Interviewer: The target is a PAS domain S-box protein from Enterobacteriaceae, with this sequence: MVMYAFRTERKHITESESRFRNAMEYSAIGMALVGTEGQWLQVNKSLSHFLGYSQDELRTMTFQQLTWPEDLNNDLEQLNMLVRGDINSYSMEKRYYTRNGDVVWALLAVSLVRHKDNKPLYFITQIEDINDLK

The starting minibinder is: MKEYKKKLEEINDFIQNNDDVDEDILELFFIAQSFLQILIIYEENPDAFPGLTEEDIEEIEEYLDEVIEVLQEKIEELQ

Predicted starting complex, target first:
Amino acid sequence: MVMYAFRTERKHITESESRFRNAMEYSAIGMALVGTEGQWLQVNKSLSHFLGYSQDELRTMTFQQLTWPEDLNNDLEQLNMLVRGDINSYSMEKRYYTRNGDVVWALLAVSLVRHKDNKPLYFITQIEDINDLK
Amino acid sequence: MKEYKKKLEEINDFIQNNDDVDEDILELFFIAQSFLQILIIYEENPDAFPGLTEEDIEEIEEYLDEVIEVLQEKIEELQ
């Protein structure tokens, strides 16, 4: 009796989580949680596929390591404005290196989540493959 | 949109003030924030996501509702 009731509750919650977790993982849009030092803290499977690294590999890296050098300064300038509170979000086209060494174009959108004391906590990012538009 | 922002701000405040929050809650919060940011960006500039339709946006709203419910339930279990 206890096992049946307990299993029923877990199954319902698990099925609900499965729907939005799958929507997140296989979204057409790459998504990442990025630390204030640039660490890939969490990534969805679509972003992993786009960059060619596993999710575990990305968690050992930073976005700076994967950003095409000529695009990095523009990205960091916008990110600094975001951290200062001069803007609430930014978007830009930028290039990434993939695991194979290819250079790919993405449309990046970035926003910042703050601690209640207004300190930066992490970035929420969306990364869309735009190579077909090039 | 205001209601989603308010709910996620309250959840973030709880997470920041509670050392018992585990990785599962943090993952769920990441999912919720990601869906919310897509909705915010799309509302201001639909061209930011040219592959998304209004039907896709409605689905994202449904997923956001669902993940917020799960987050709130898990947070209640910590209290």
């Amino acid at each position: 009796m206890v096992m049946y009731a307990f299993r029923t509750e877990r199954k319902h919650i698990t099925e609900s989580e499965s729907r939005f977790r799958n929507a997140m993982e296989y979204s057409a849009i790459g998504m990442a949680l990025v630390g204030t030092e640039g660490q890939w803290l969490q990534v969805n499977k679509s972003l992993s596929h786009f960059l060619g690294y596993s999710q575990d590999e990305l968690r050992t890296m930073t976005f700076q390591q994967l950003t095409w050098p000529e695009d990095l300064n523009n990205d960091l300038e916008q990110l600094n404005m975001l951290v200062r509170g001069d803007i609430n979000s930014y978007s830009m086209e930028k290039r990434y290196y993939t695991r194979n060494g290819d250079v790919v174009w993405a449309l990046l959108a970035v926003s910042l989540v703050r601690h209640k004391d207004n300190k930066p906590l992490y970035f929420i990012t969306q990364i869309e493959d735009i190579n077909d538009l090039k | 949109m205001k209601e989603y922002k308010k709910k996620l701000e309250e959840i973030n405040d709880f997470i920041q003030n509670n050392d018992d929050v585990d990785e599962d809650i943090l993952e769920l919060f990441f999912i919720a924030q990601s869906f919310l940011q897509i909705l915010i960006i799309y509302e201001e500039n639909p061209d930011a996501f040219p592959g998304l339709t209004e039907e896709d946006i409605e689905e994202i709203e449904e997923y956001l509702d669902e993940v917020i419910e799960v987050l709130q339930e898990k947070i209640e279990e910590l209290q």

All structures and binding outcomes here are computed rather than measured.

Would Q16→L/F30→W/Y63→E be a gain or a loss for binding?

Designer: A predicted loss. In binder helix 1, L16 gives up glutamine's hydrogen bond to target H115. In helix 2, W30 keeps most of phenylalanine's contacts but trades target I124 for V43. In helix 3, E63 forms a salt bridge with target R19 but loses A23. Any of the three could be responsible.

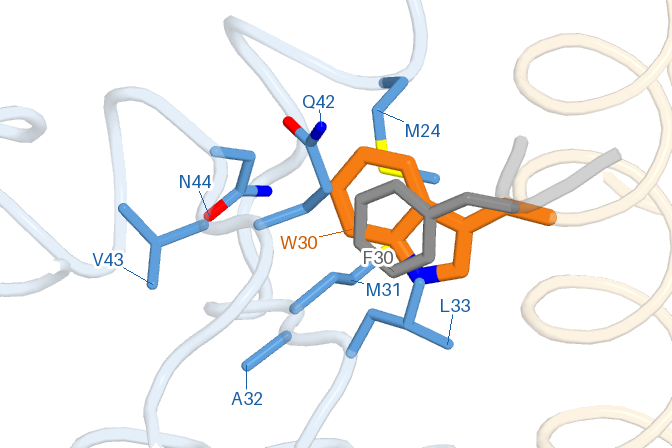
F30→W, with the old side chain gray, the new one orange, and target residues including M24, M31 and V43 blue. Each close-up shows one of several predicted models, with close polar atoms joined by dashes; the description keeps to bonds found in a majority of the models.

Interviewer: How is binding affected by V67→L?

Designer: Negatively, in the prediction. Both side chains rest against target F20 from helix 3, and the binder even adds contacts with target E17 and R21, so the contacts don't explain the drop.

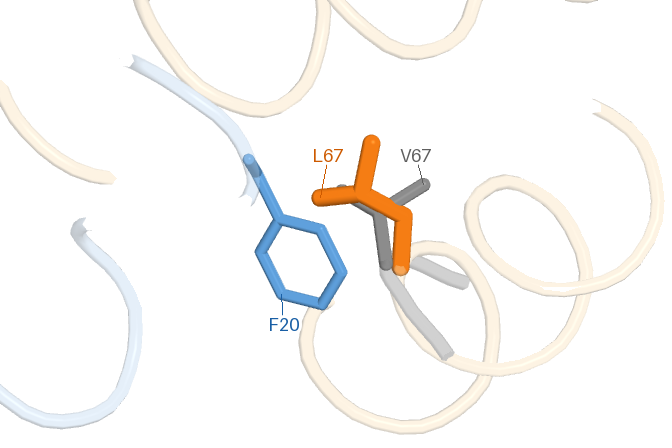
V67→L beside target F20, with the old binder laid onto the new pose.

Interviewer: What does Q33→L do to predicted affinity?

Designer: It rises, and this mutant becomes the parent, the design that subsequent replacements build on. The helix 2 glutamine touches target I124, while leucine reaches both I124 and V113. A nonpolar side chain probably suits these two hydrophobic strand residues better than an amide does.

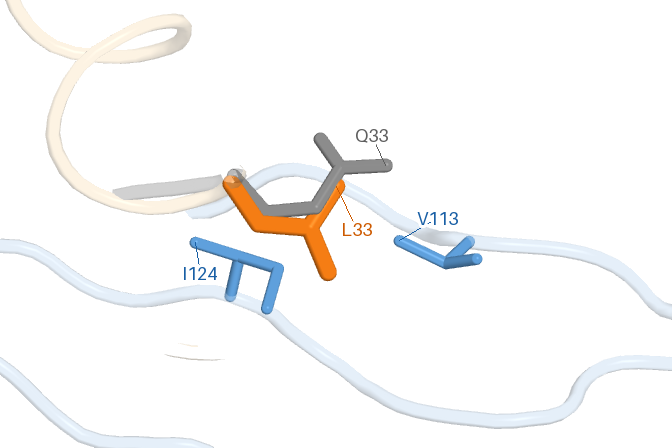
Q33→L with target V113 and I124.

Interviewer: Is V67→I worse at binding than this parent?

Designer: Yes, it is predicted to be far worse. Isoleucine still meets target F20, but binder L28 loses that ring, and binder F30 loses target Q42 and V43. Despite new contacts elsewhere, the extra methyl group may disturb how the helices sit.

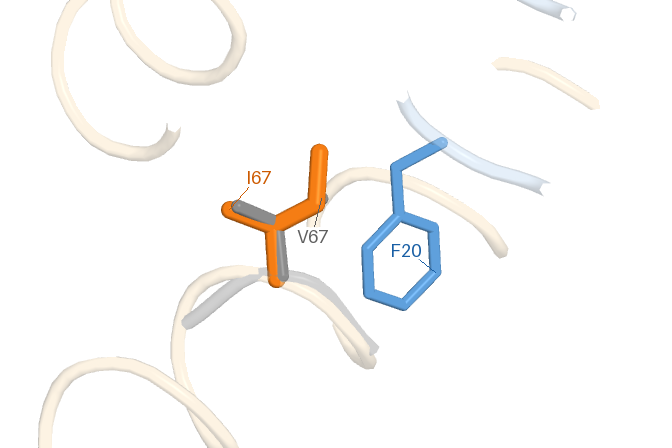
V67→I beside target F20, with the old binder laid onto the new pose.

Interviewer: Would you label V67→F a gain, a loss or neutral?

Designer: A large predicted loss. The mutant has no reliable modelled placement, so its contacts are unknown. Leucine, isoleucine and phenylalanine are all bigger than valine, which suggests that room beside target F20 is limited.

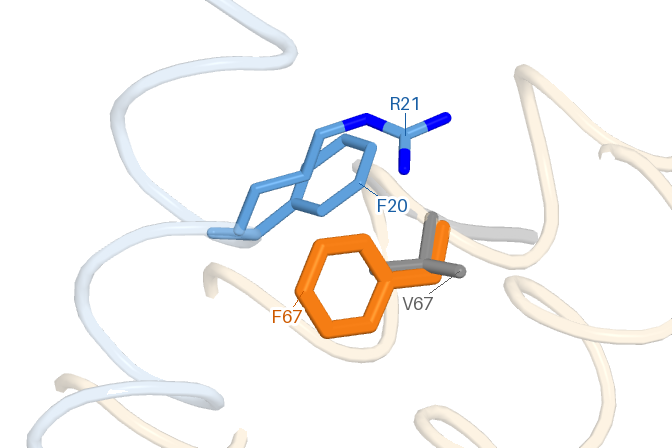
V67→F laid onto the parent's pose, near target F20 and R21.

Interviewer: Would binding gain or lose from D13→E/Q16→W/V67→I?

Designer: It is expected to lose heavily. In helix 1, D13 only grazes target K116 and E13 has no stable partner, while W16 extends from target L121 to H115 and Y122. Binder F30 and L33 both lose contacts. V67→I is very damaging alone, so I can't judge the other two replacements.

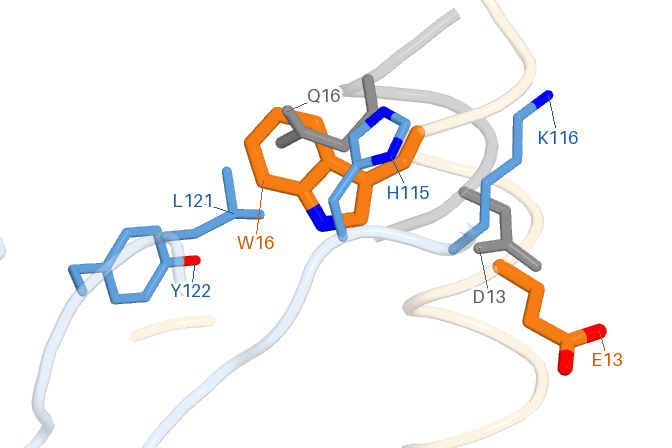
Q16→W and D13→E with target H115, K116, L121 and Y122.

Interviewer: How does S34→Y affect binding?

Designer: Very negatively, by prediction. The small helix 2 serine nestles against target M24 and M31. With tyrosine, no dependable bound arrangement emerges, plausibly because the ring cannot fit against those methionines.

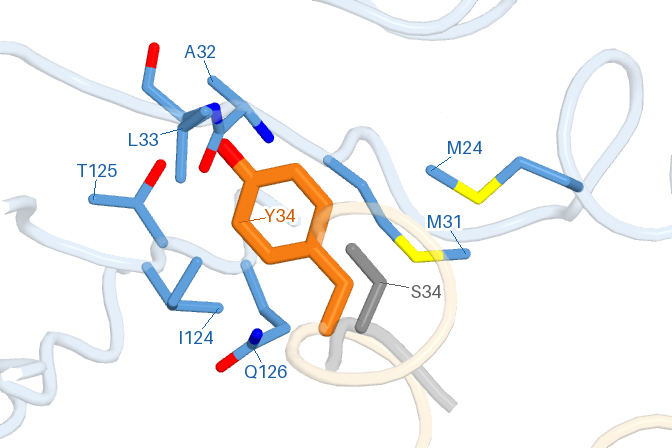
S34→Y laid onto the parent's pose, near target M24, M31 and I124.

Interviewer: Describe the change in predicted affinity from G51→K.

Designer: It rises, making this the new parent. The loop glycine hardly reaches target E128. Lysine lies against E128, hydrogen-bonds to it through its own backbone, bonds to the backbone of target D129, and forms a salt bridge with target D132. A positive charge seems well matched to this acidic patch.

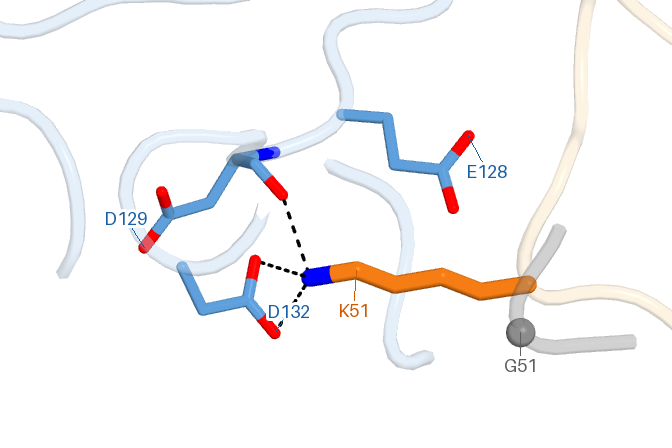
G51→K with target E128, D129 and D132.

Interviewer: Does I38→H/F49→H/K74→N bind worse than the parent?

Designer: Yes, far worse in the prediction, with no trustworthy placement. In the parent, I38 in helix 2 touches target M31 and Q126, and F49 in the loop covers target I29, A109 and Q126. K74 in helix 3 only brushes target E17. Histidines may be too polar for that largely hydrophobic surface, though no replacement is isolated.

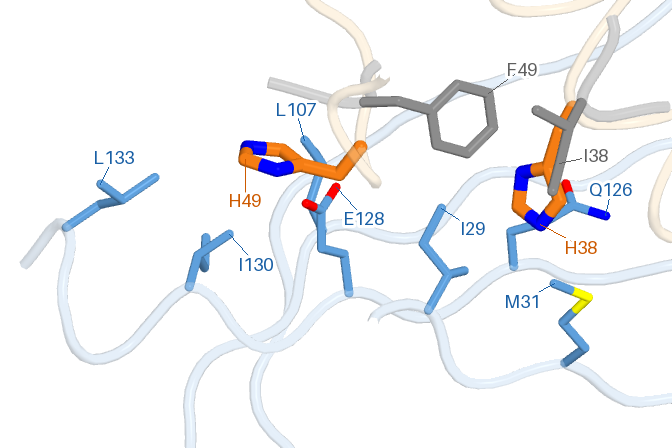
I38→H and F49→H laid onto the parent's pose, near target I29, M31 and Q126.

Interviewer: With K51 in place, is V67→I a gain, a loss or neutral?

Designer: Again a large predicted loss. Position 67 keeps its contact with target F20, but binder L28 and V70 lose theirs. Valine may be the size that lets its neighbours share the ring.

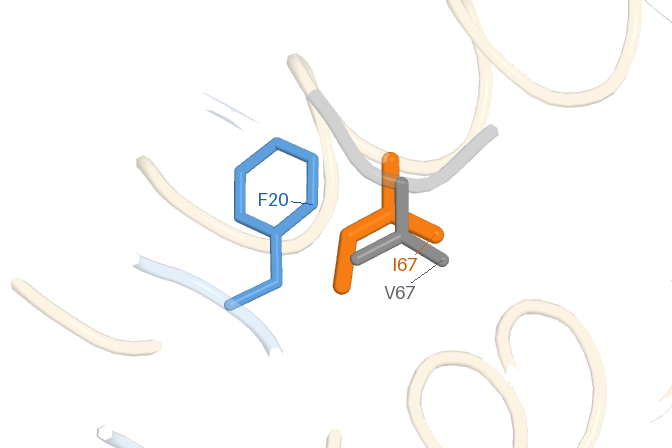
V67→I beside target F20.

Interviewer: Would I60→Y be a gain or a loss?

Designer: Neither, as computed, so the parent stays. The helix 3 isoleucine has no lasting target contact, while tyrosine hydrogen-bonds to target S27. Losses elsewhere, including binder Q16's bond to target H115, may offset that.

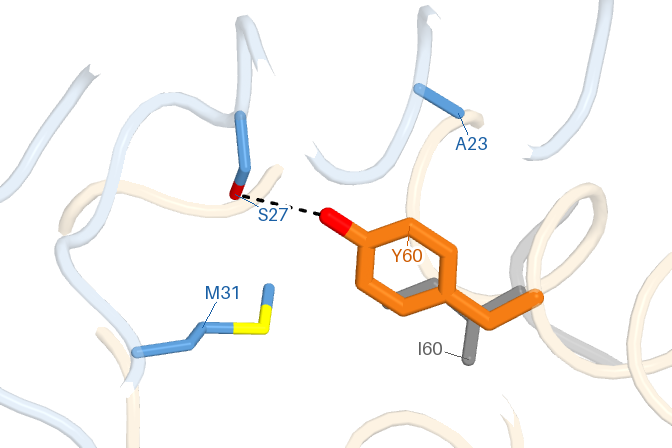
I60→Y with target A23, S27 and M31.

Interviewer: How is binding affected by F30→I/I31→S/E73→K?

Designer: It is predicted to suffer badly, and the binder shifts. In helix 2, F30 spans target M24, M31, A32, L33, Q42 and V43. Isoleucine keeps only target L33 of these and adds Y122 and I124. S31 scarcely reaches target F20 and M24, which I31 covers. Position 73 in helix 3 has little contact either way. Shrinking two central hydrophobic side chains is the likely cause, but their effects can't be separated.

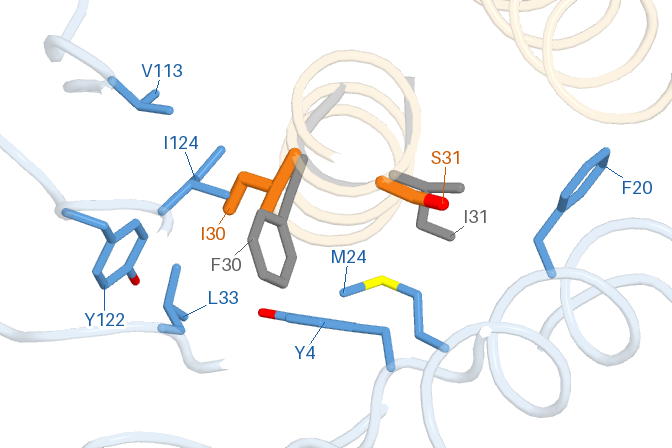
F30→I and I31→S near target F20, M24, L33 and I124, with the old binder laid onto the new pose.

Interviewer: What happens to predicted affinity with P50→S/L52→I/Y63→M?

Designer: It holds steady, and the parent is kept. In the loop, S50 exchanges proline's packing against target L107 and E128 for hydrogen bonds to E128, while I52 retains target I29. In helix 3, M63 meets target R19, F20 and A23, as tyrosine does. The largely preserved partners may explain the tie.

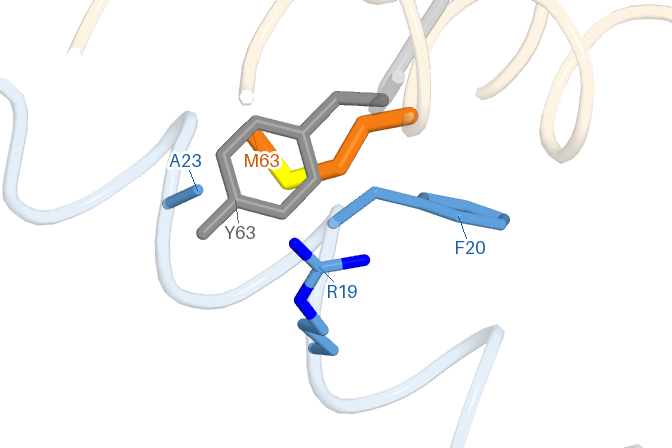
Y63→M with target R19, F20 and A23.

Interviewer: Is Q37→A/A48→M/P50→K worse than the parent?

Designer: No, it is predicted to be better, and all three carry forward. In helix 2, A37 gives up a hydrogen bond to target S111 and most contact with I124. In the loop, M48 settles against target S91, which alanine only skims. K50 replaces proline's packing with a backbone hydrogen bond to target E128 and brings another positive charge near the acidic patch. Which replacement helps is unresolved.

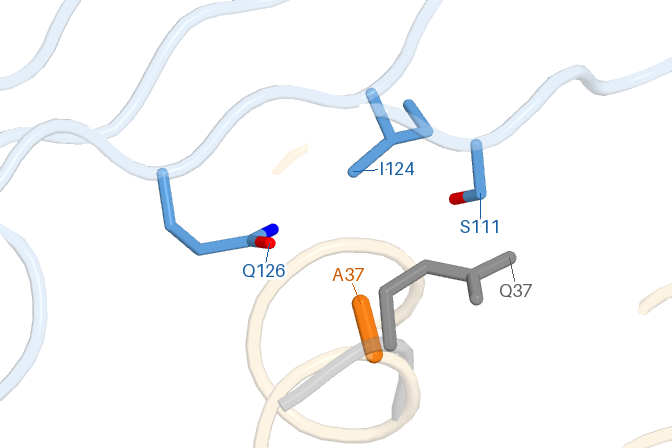
Q37→A with target S111, I124 and Q126.

Interviewer: How would you label L26→K: gain, loss or neutral?

Designer: A large computed loss. L26 in helix 2 hydrogen-bonds through its backbone to target Q42, whereas lysine makes no persistent contact. Lysine has the same backbone groups, so the effect may be indirect, and the contacts don't account for its size.

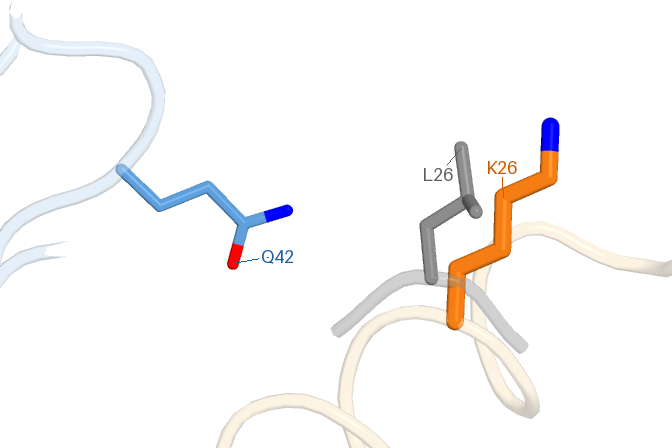
L26→K near target Q42.

Interviewer: Would L33→K in the binder be a gain or a loss?

Designer: A predicted loss. This helix 2 lysine keeps target I124 but loses V113. Glutamine also misses V113 and also trails leucine, which supports a preference for a hydrophobic side chain touching both.

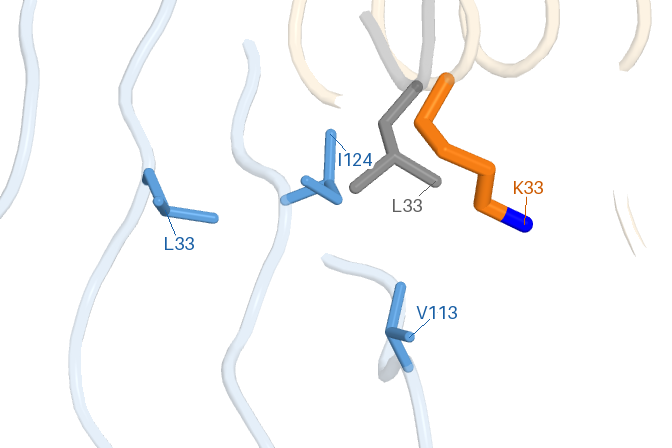
Binder L33→K with the target's L33, V113 and I124.

Interviewer: Which design is best overall?

Designer: The one carrying Q33→L/Q37→A/A48→M/P50→K/G51→K. It is predicted to bind far better than the start, with a confidently modelled interface.

Its sequence is: MKEYKKKLEEINDFIQNNDDVDEDILELFFIALSFLAILIIYEENPDMFKKLTEEDIEEIEEYLDEVIEVLQEKIEELQ

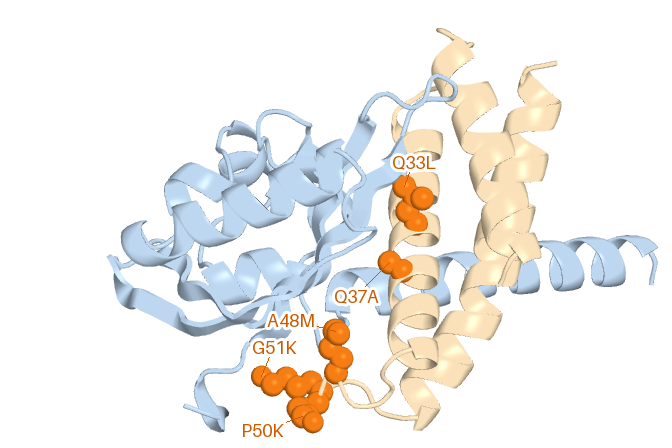
The final complex, with the target pale blue, the binder pale orange, and side chains that differ from the start as orange spheres.

Interviewer: What does this target want from a binder?

Designer: The predictions favor a largely hydrophobic helix 2, with F30 spread over the target surface around M24 and M31, I31 on target F20 and M24, a small residue at 34, and leucine at 33 bridging target V113 and I124. Binder L28, Y63, V67 and V70 also gather around target F20, with valine preferred at 67.

In the binder's loop, they favor lysine at 51 facing the target's acidic E128, D129 and D132; in the final model its salt bridge is to D129. Nearby, binder F49 covers target I29 and L107. At the edges, binder D24 and E27 pair with target R21, though their contribution is untested.

They argue against extra bulk at 34 or 67 and lysine at 26 or 33. Less certainly, since those replacements come in groups, they disfavor shrinking 30 and 31 or putting histidines at 38 and 49. An added hydrogen bond, as with Y60, does not guarantee better predicted binding.